Engineer: The target is pyrimidine dimer DNA glycosylase, with this sequence: MQTFLPSADPSISASLLDNKRLNKQILECYQILNVLSGKSKGNGWRNHPAVLMWKGYERGLWHYVQAMIHEARKRGIRTENNESNLNALKDQCWDSWGNSAPSFWNDNNKLMRVTTTHKASLFDKDPVYYAKFAYAKHSVYNSPCCSTCKYYWITHELKKEKLNAS

The starting minibinder is: MDEAERFAKKALRDFARRHPDISAEELKEFQDFILDFVDFLENFNFKNYLYTPDGKLDRDFFLEVIEDNYEDFKALR

Modelled complex:
């Protein structure tokens, strides 16, 4: 599960995704918002780093998924079920959703790590479509938060920073 | 159990054969994680992701979900 950010701008990120990633991204955004809104029946996903990354910034994720839906509609991808689910959730939960952007949005180095690791991951998924991201595989910014992580997860980095503090 | 749950368990057994370093305990926890996702899709207006247009279970979707989330699942432990 991931919210792909090959760019800090959600509209640019949406334009860069292939159709399969774009369609799946809309589903995963709903899944994250559903968990953070307390509407999920299962609990297996609530501690996922992609979910925790948006905790307190649900309104930011809402705008992110609107950019994905806008791009999907331009491509002729059917989004009606996703839009219905998202709008119903927004109608119930908007007032409880936070709008406090995580610190990495204002940290150029961390943001570069996020976007670069996501580009490298997209290249791995489809090297032909994402050929222009091949450089990310060798970038100094392609540095996941740990040896077992695919991505740069701010929640894992903060956890490691606490464990290393004296 | 339902057809999607049985299919997901089959896909997880195939995944485990390709990854012999996975312990039985780790595989069971990951299976519960994946089955929660399948249940989410079945209980919300997202069943279309589980099936190809001809109404058959989408093997590629299940394998992608399993592969995409295993490394993140390991990091959560």
């Amino acid at each position: 599960m991931q919210t792909f950010l090959p760019s800090a701008d959600p509209s640019i990120s949406a334009s860069l995704l292939d159709n399969k990633r774009l369609n799946k991204q809309i589903l995963e955004c709903y899944q994250i918002l559903n968990v953070l809104s307390g509407k999920s029946k299962g609990n297996g996903w609530r501690n996922h780093p992609a979910v925790l990354m948006w905790k307190g910034y649900e309104r930011g994720l809402w705008h992110y998924v609107q950019a994905m839906i806008h791009e999907a509609r331009k491509r002729g991808i059917r989004t009606e079920n996703n839009e219905s689910n998202l709008n119903a959730l927004k109608d119930q939960c908007w007032d409880s959703w936070g709008n406090s952007a995580p610190s990495f949005w204002n940290d150029n180095n961390k943001l570069m790590r996020v976007t670069t690791t996501h580009k490298a991951s997209l290249f791995d998924k489809d090297p032909v479509y994402y050929a222009k991201f091949a450089y990310a595989k060798h970038s100094v910014y392609n540095s996941p938060c740990c040896s077992t992580c695919k991505y740069y997860w701010i929640t894992h980095e903060l956890k490691k920073e606490k464990l290393n503090a004296s | 159990m339902d057809e999607a749950e049985r299919f997901a368990k089959k896909a997880l057994r195939d995944f485990a054969r390709r990854h012999p370093d996975i312990s039985a305990e780790e595989l069971k926890e990951f299976q519960d994680f994946i089955l929660d996702f399948v249940d989410f899709l079945e209980n919300f207006n997202f069943k279309n992701y589980l099936y190809t247009p001809d109404g058959k279970l989408d093997r590629d979707f299940f394998l992608e979900v399993i592969e995409d989330n295993y490394e993140d699942f390991k990091a959560l432990r």

Analyst: All structures and outcomes discussed here are predictions from a structural model, unverified by any measurement.

Engineer: Tell me whether Glu64Val, in the binder's fourth helix, affects how it binds the target.

Analyst: It seems to: predicted binding weakens. The change swaps a negative charge for a small, branched hydrocarbon that is less at home in a helix. Neither this candidate nor the starting design settles into a reliable pose, so I can't tie the loss to a contact. The starting design remains the current lead.

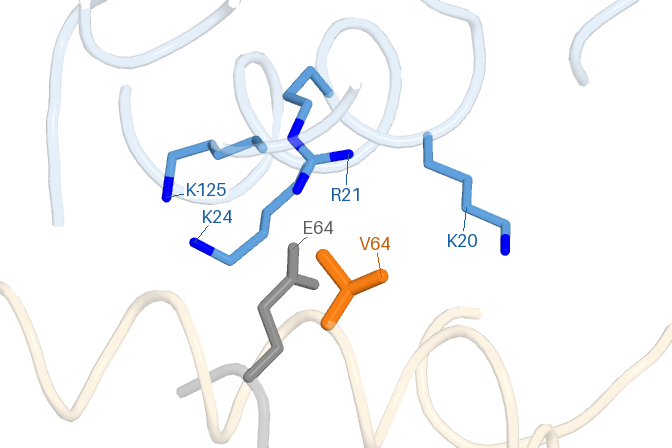
Glu64Val is shown near target Lys20, Arg21, Lys24 and Lys125, with the old side chain gray, the new one orange and target residues blue. The close-ups each come from a single predicted structure, whose polar contacts are dashed; the discussion ignores those that don't recur across predictions.

Engineer: Does Glu71Tyr, in the same helix, make it bind more tightly or more loosely than the current lead?

Analyst: Neither; it is predicted to bind about as well. An aromatic ring replaces the acid, but the binder's placement stays uncertain, and Glu71 is kept.

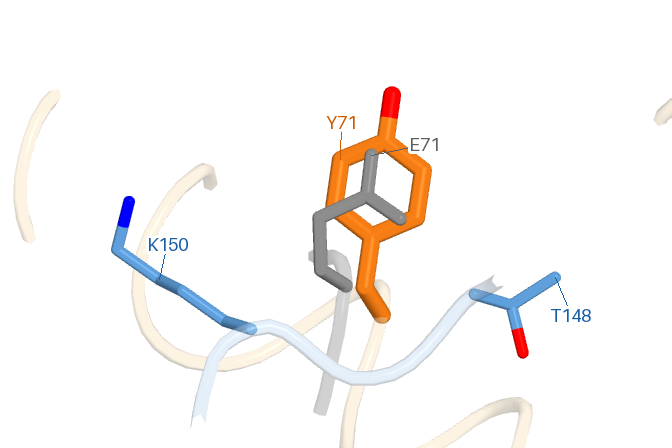
Glu71Tyr is shown with target Thr148 and Lys150.

Engineer: Does Leu41Phe, in the second helix, weaken binding?

Analyst: Yes, in the prediction it does. Phenylalanine keeps the position hydrophobic but is larger and flatter. Without a dependable pose for either version, poor fit is only a guess. Leu41 stays.

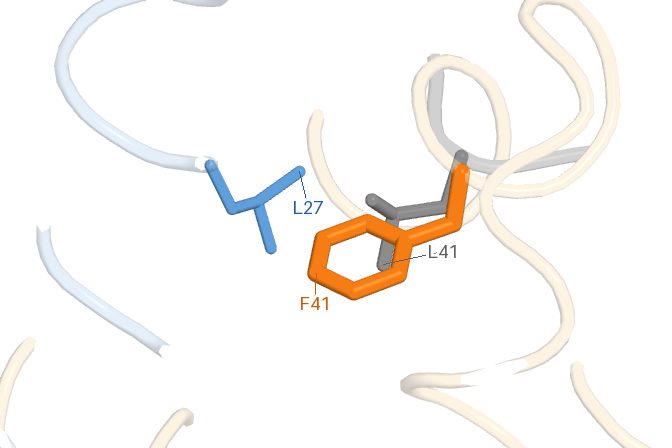
Leu41Phe is shown with target Leu27.

Engineer: Tell me whether Glu67Tyr, back in the fourth helix, makes a difference.

Analyst: It doesn't appear to change predicted binding. Trading this acid for a ring leaves the binder with no clear position on the target, and the change is dropped.

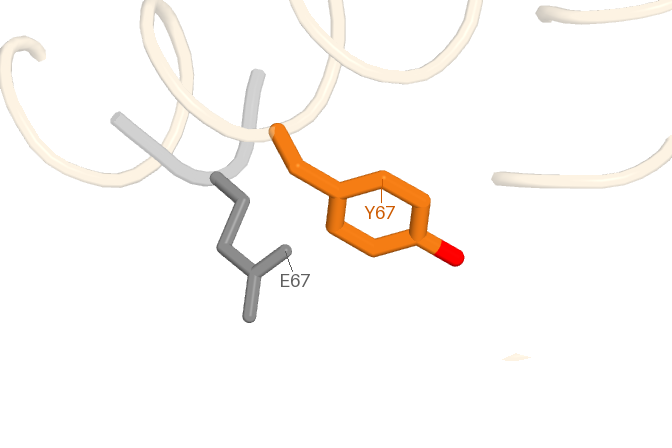
Glu67Tyr is shown with no target residue close enough to be drawn.

Engineer: Is binding tighter or looser with Asp72Glu, also in that helix?

Analyst: Looser, according to the model. The charge is the same and the side chain is one carbon longer, so reach might matter here, though there is no trustworthy pose to check that against. Asp72 stays.

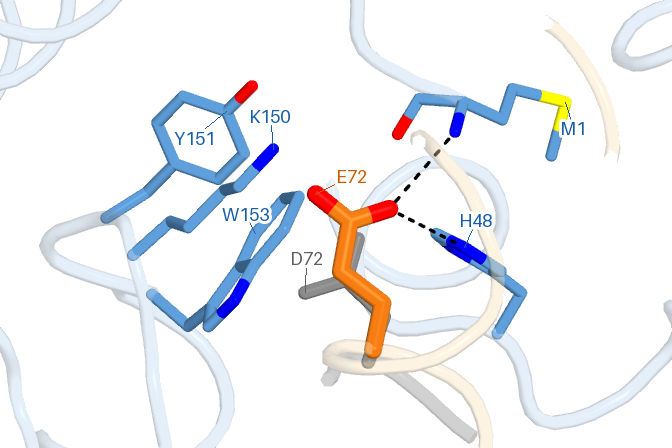
Asp72Glu is shown with target Met1, His48, Lys150, Tyr151 and Trp153.

Engineer: Does Tyr49Val, in the third helix, weaken binding?

Analyst: No, it greatly strengthens predicted binding, and the binder now takes a well-defined pose. Val49 nestles against Asn23, Lys24 and Leu27 on a target helix. A compact hydrophobic side chain suits the leucine and the hydrocarbon stem of the lysine. I infer that tyrosine is too bulky to let the surfaces meet here. This candidate becomes the current lead.

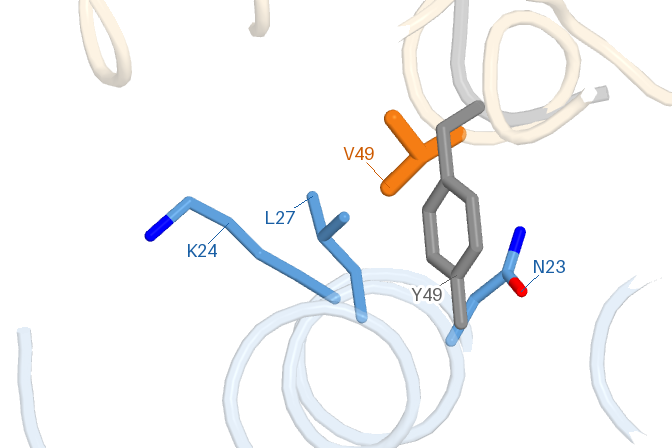
Tyr49Val is shown with target Asn23, Lys24 and Leu27, the old binder laid onto the new pose.

Engineer: Tell me whether Val49Met, at that same position, affects binding.

Analyst: It seems to: predicted binding weakens sharply. Valine's snug contact with target Asn23, Lys24 and Leu27 gives way to an uncertain pose. Methionine is hydrophobic too, but long and flexible. With both it and tyrosine faring poorly, the site probably calls for something short. Val49 is retained.

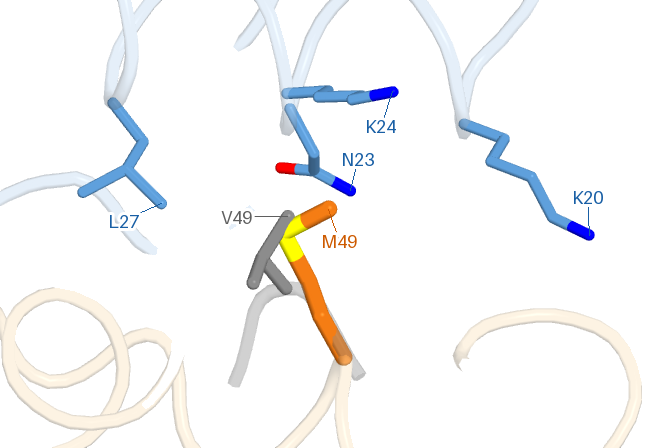
Val49Met is shown with target Lys20, Asn23, Lys24 and Leu27.

Engineer: Does the Phe61Trp candidate, changed in the fourth helix, bind more tightly or more loosely than the current lead?

Analyst: More tightly, the model suggests. Phe61 lies against target Lys20 and Lys24, and tryptophan keeps both while also reaching Arg21. A broad, electron-rich ring suits the long stems and positive ends of these residues, which may explain the gain. It comes even though binder Glu64 loses a salt bridge to target Lys125. Trp61 joins Val49 in the current lead.

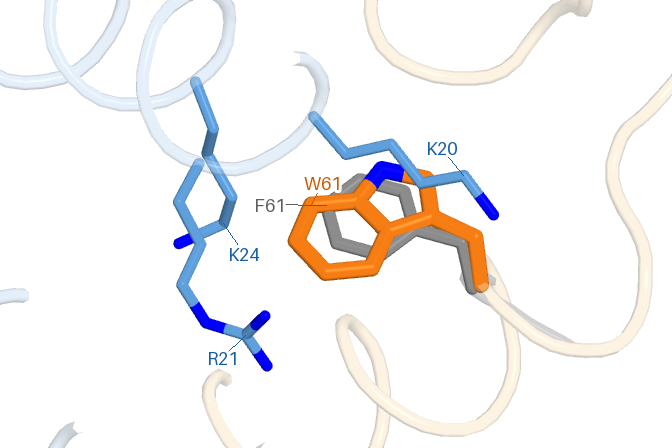
Phe61Trp is shown with target Lys20, Arg21 and Lys24.

Engineer: Does Asn45Asp, in the loop after the second helix, weaken binding?

Analyst: Yes, it is predicted to weaken it a great deal. Asn45 rests against target Asn81, whereas aspartate only grazes it, and the pose shifts. Binder Phe37 gains contact with target Trp45 and binder Asp72 packs against target His48, while binder Leu76 leaves target Gly44.

The two side chains are nearly the same size, so the cause may be the added charge or the loss of the amide's hydrogen-bond donor. Asn45 stays.

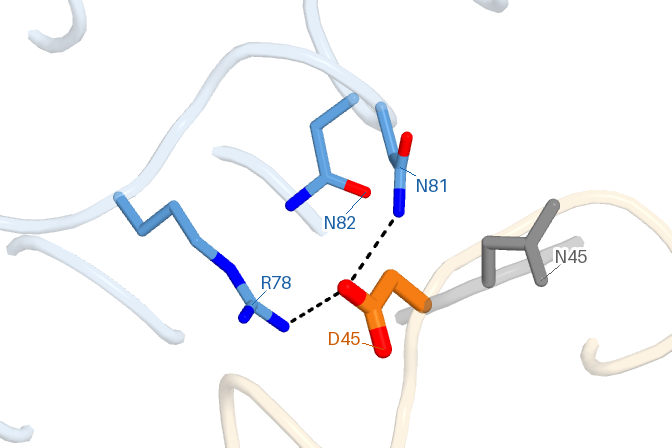
Asn45Asp is shown with target Arg78, Asn81 and Asn82.

Engineer: Tell me whether Phe40Trp, in the second helix, changes binding.

Analyst: It seems to: modelled binding falls steeply. Both rings sit against target Leu27, Tyr30 and Gln31, so the contacts don't explain the drop. The larger ring may fit the same space less comfortably. The current lead keeps Phe40.

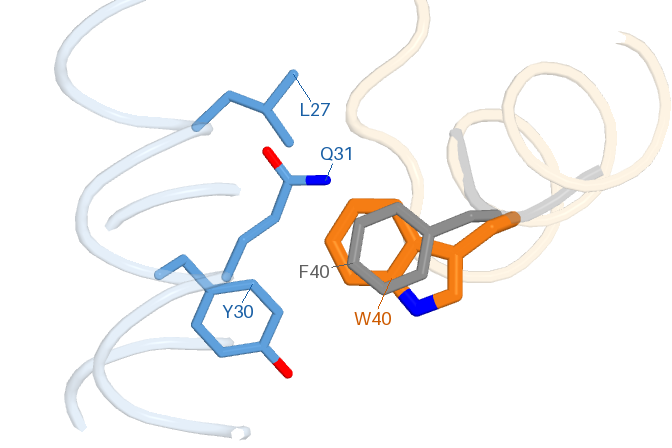
Phe40Trp is shown with target Leu27, Tyr30 and Gln31.

Engineer: With Asp58Lys, in the loop before the fourth helix, is binding tighter or looser?

Analyst: Far looser, by prediction. Asp58 forms a salt bridge with target Lys20, and with lysine in its place the binder no longer has a reliable pose. Reversing the charge removes that attraction and would put two positive groups close together, a likely reason for the loss. Asp58 is kept.

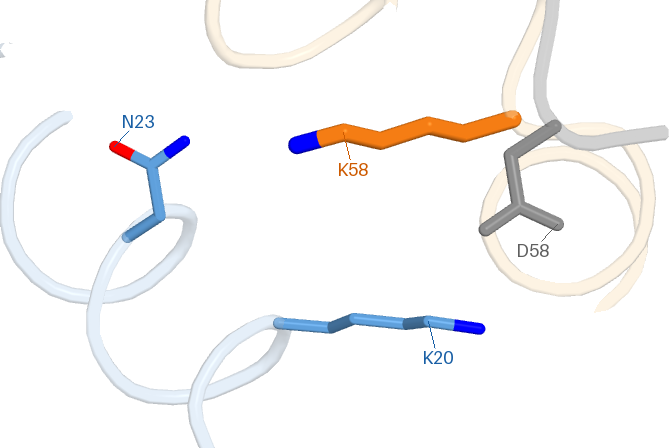
Asp58Lys is shown with target Lys20 and Asn23, the variant laid onto the earlier design's pose.

Engineer: Does Phe40Tyr weaken binding?

Analyst: Yes, the predicted loss is large. Tyrosine still touches target Leu27, Tyr30 and Gln31, but the pose moves. Binder Asp72 loses its packing against target Met1 and Trp45 and its hydrogen bond to His48. New contacts form from binder Phe33 to target Met1 and binder Leu76 to target Pro49, along with a backbone hydrogen bond between binder Asn48 and target Asn23, but they apparently don't compensate.

Tyrosine and tryptophan each add bulk and a polar group, so I infer that this site prefers a plain ring of phenylalanine's size. Phe40 stays.

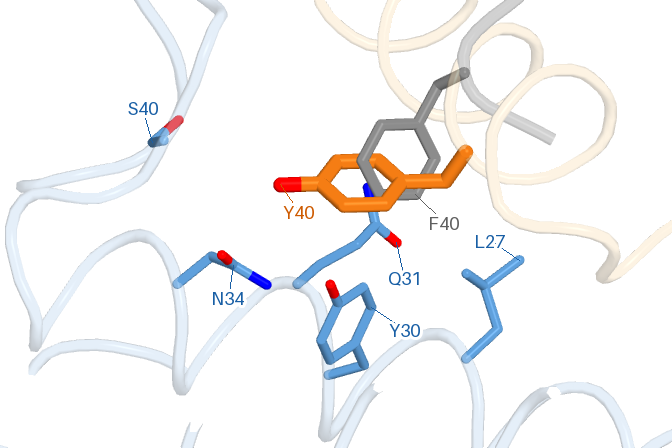
Phe40Tyr is shown with target Leu27, Tyr30, Gln31, Asn34 and Ser40.

Engineer: Tell me whether Phe44His, at the end of the second helix, affects binding.

Analyst: It seems to: predicted binding improves. Phe44 leans on target Tyr30 and makes a backbone hydrogen bond to target Asn85. Histidine preserves both and adds a hydrogen bond to Tyr30. Its ring can pack while offering a nitrogen to a polar partner, which plausibly accounts for the gain. His44 is carried into the current lead.

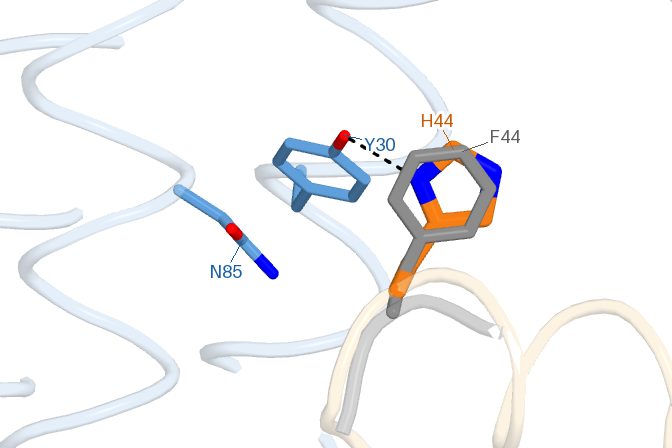
Phe44His is shown with target Tyr30 and Asn85.

Engineer: Does Asp72Leu, in the fourth helix, leave the binder tighter or looser than the current lead?

Analyst: Much looser, in the model. Asp72 hydrogen-bonds to the backbone of target Met1 and to His48, and it presses against Met1 and Trp45. Leucine's side chain can make neither hydrogen bond, and the pose becomes uncertain. Glutamate also did worse here, albeit in the starting design, so the position probably needs both aspartate's polarity and its short reach. Asp72 remains.

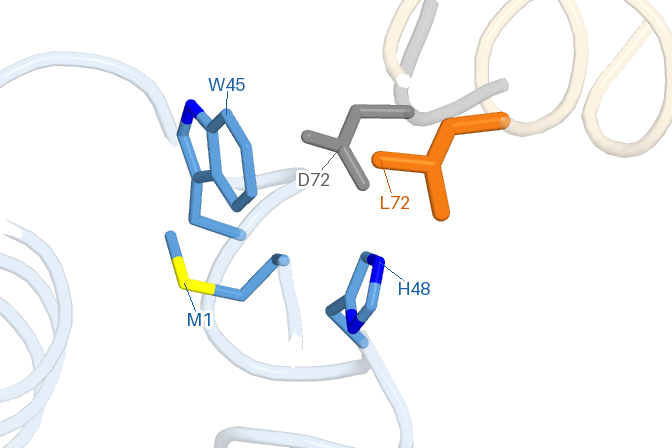
Asp72Leu is shown with target Met1, Trp45 and His48, the variant laid onto the earlier design's pose.

Engineer: Does Asn43Glu, in the second helix, weaken binding?

Analyst: No, predicted binding looks unaffected. Asn43 has no consistent partner on the target, while glutamate forms a salt bridge with target Lys41. The new contact brings no clear benefit, perhaps because water competes well for both charges. The change isn't carried forward.

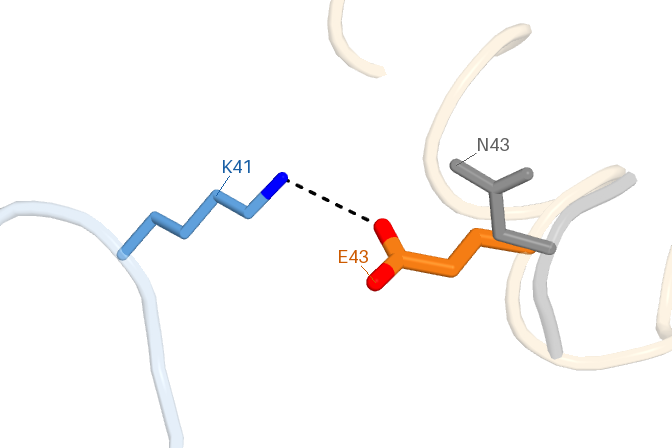
Asn43Glu is shown with target Lys41.

Engineer: Which design comes out best overall?

Analyst: The one carrying Tyr49Val, Phe61Trp and Phe44His. It is predicted to bind far better than the starting design, with a well-defined interface. Its sequence is: MDEAERFAKKALRDFARRHPDISAEELKEFQDFILDFVDFLENHNFKNVLYTPDGKLDRDWFLEVIEDNYEDFKALR

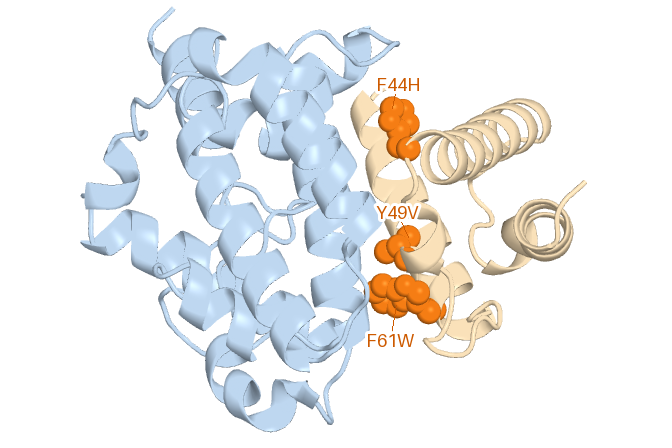
The whole final complex is shown with the target pale blue, the binder pale orange and the side chains that differ from the start as orange spheres.

Engineer: What does this target want from a binder?

Analyst: The predictions favor closely fitted hydrophobic side chains around target Leu27, supplied by binder Phe37, Phe40, Leu41, Phe46 and Val49. Position 49 does best short and branched, and position 40 as a plain phenylalanine. Beside them, target Tyr30 suits a ring that can also hydrogen-bond, as binder His44 does.

For the target's positive residues, the model favors a broad aromatic at binder position 61, lying across Lys20, Arg21 and Lys24, with acids nearby. Binder Asp58 pairs with target Lys20, Glu64 with Arg21, Asp68 with Lys24 and Lys125, and Glu71 with Lys150. Binder position 72 does best as a short acid that hydrogen-bonds to target Met1 and His48, while binder Phe33 and Leu76 pack against target Trp45 close by.

The predictions argue against larger side chains at binder positions 40 and 49, a positive charge at 58, an acid in place of Asn45, and a longer or nonpolar residue at 72. They also suggest that an extra salt bridge, like the one from position 43, need not improve a design.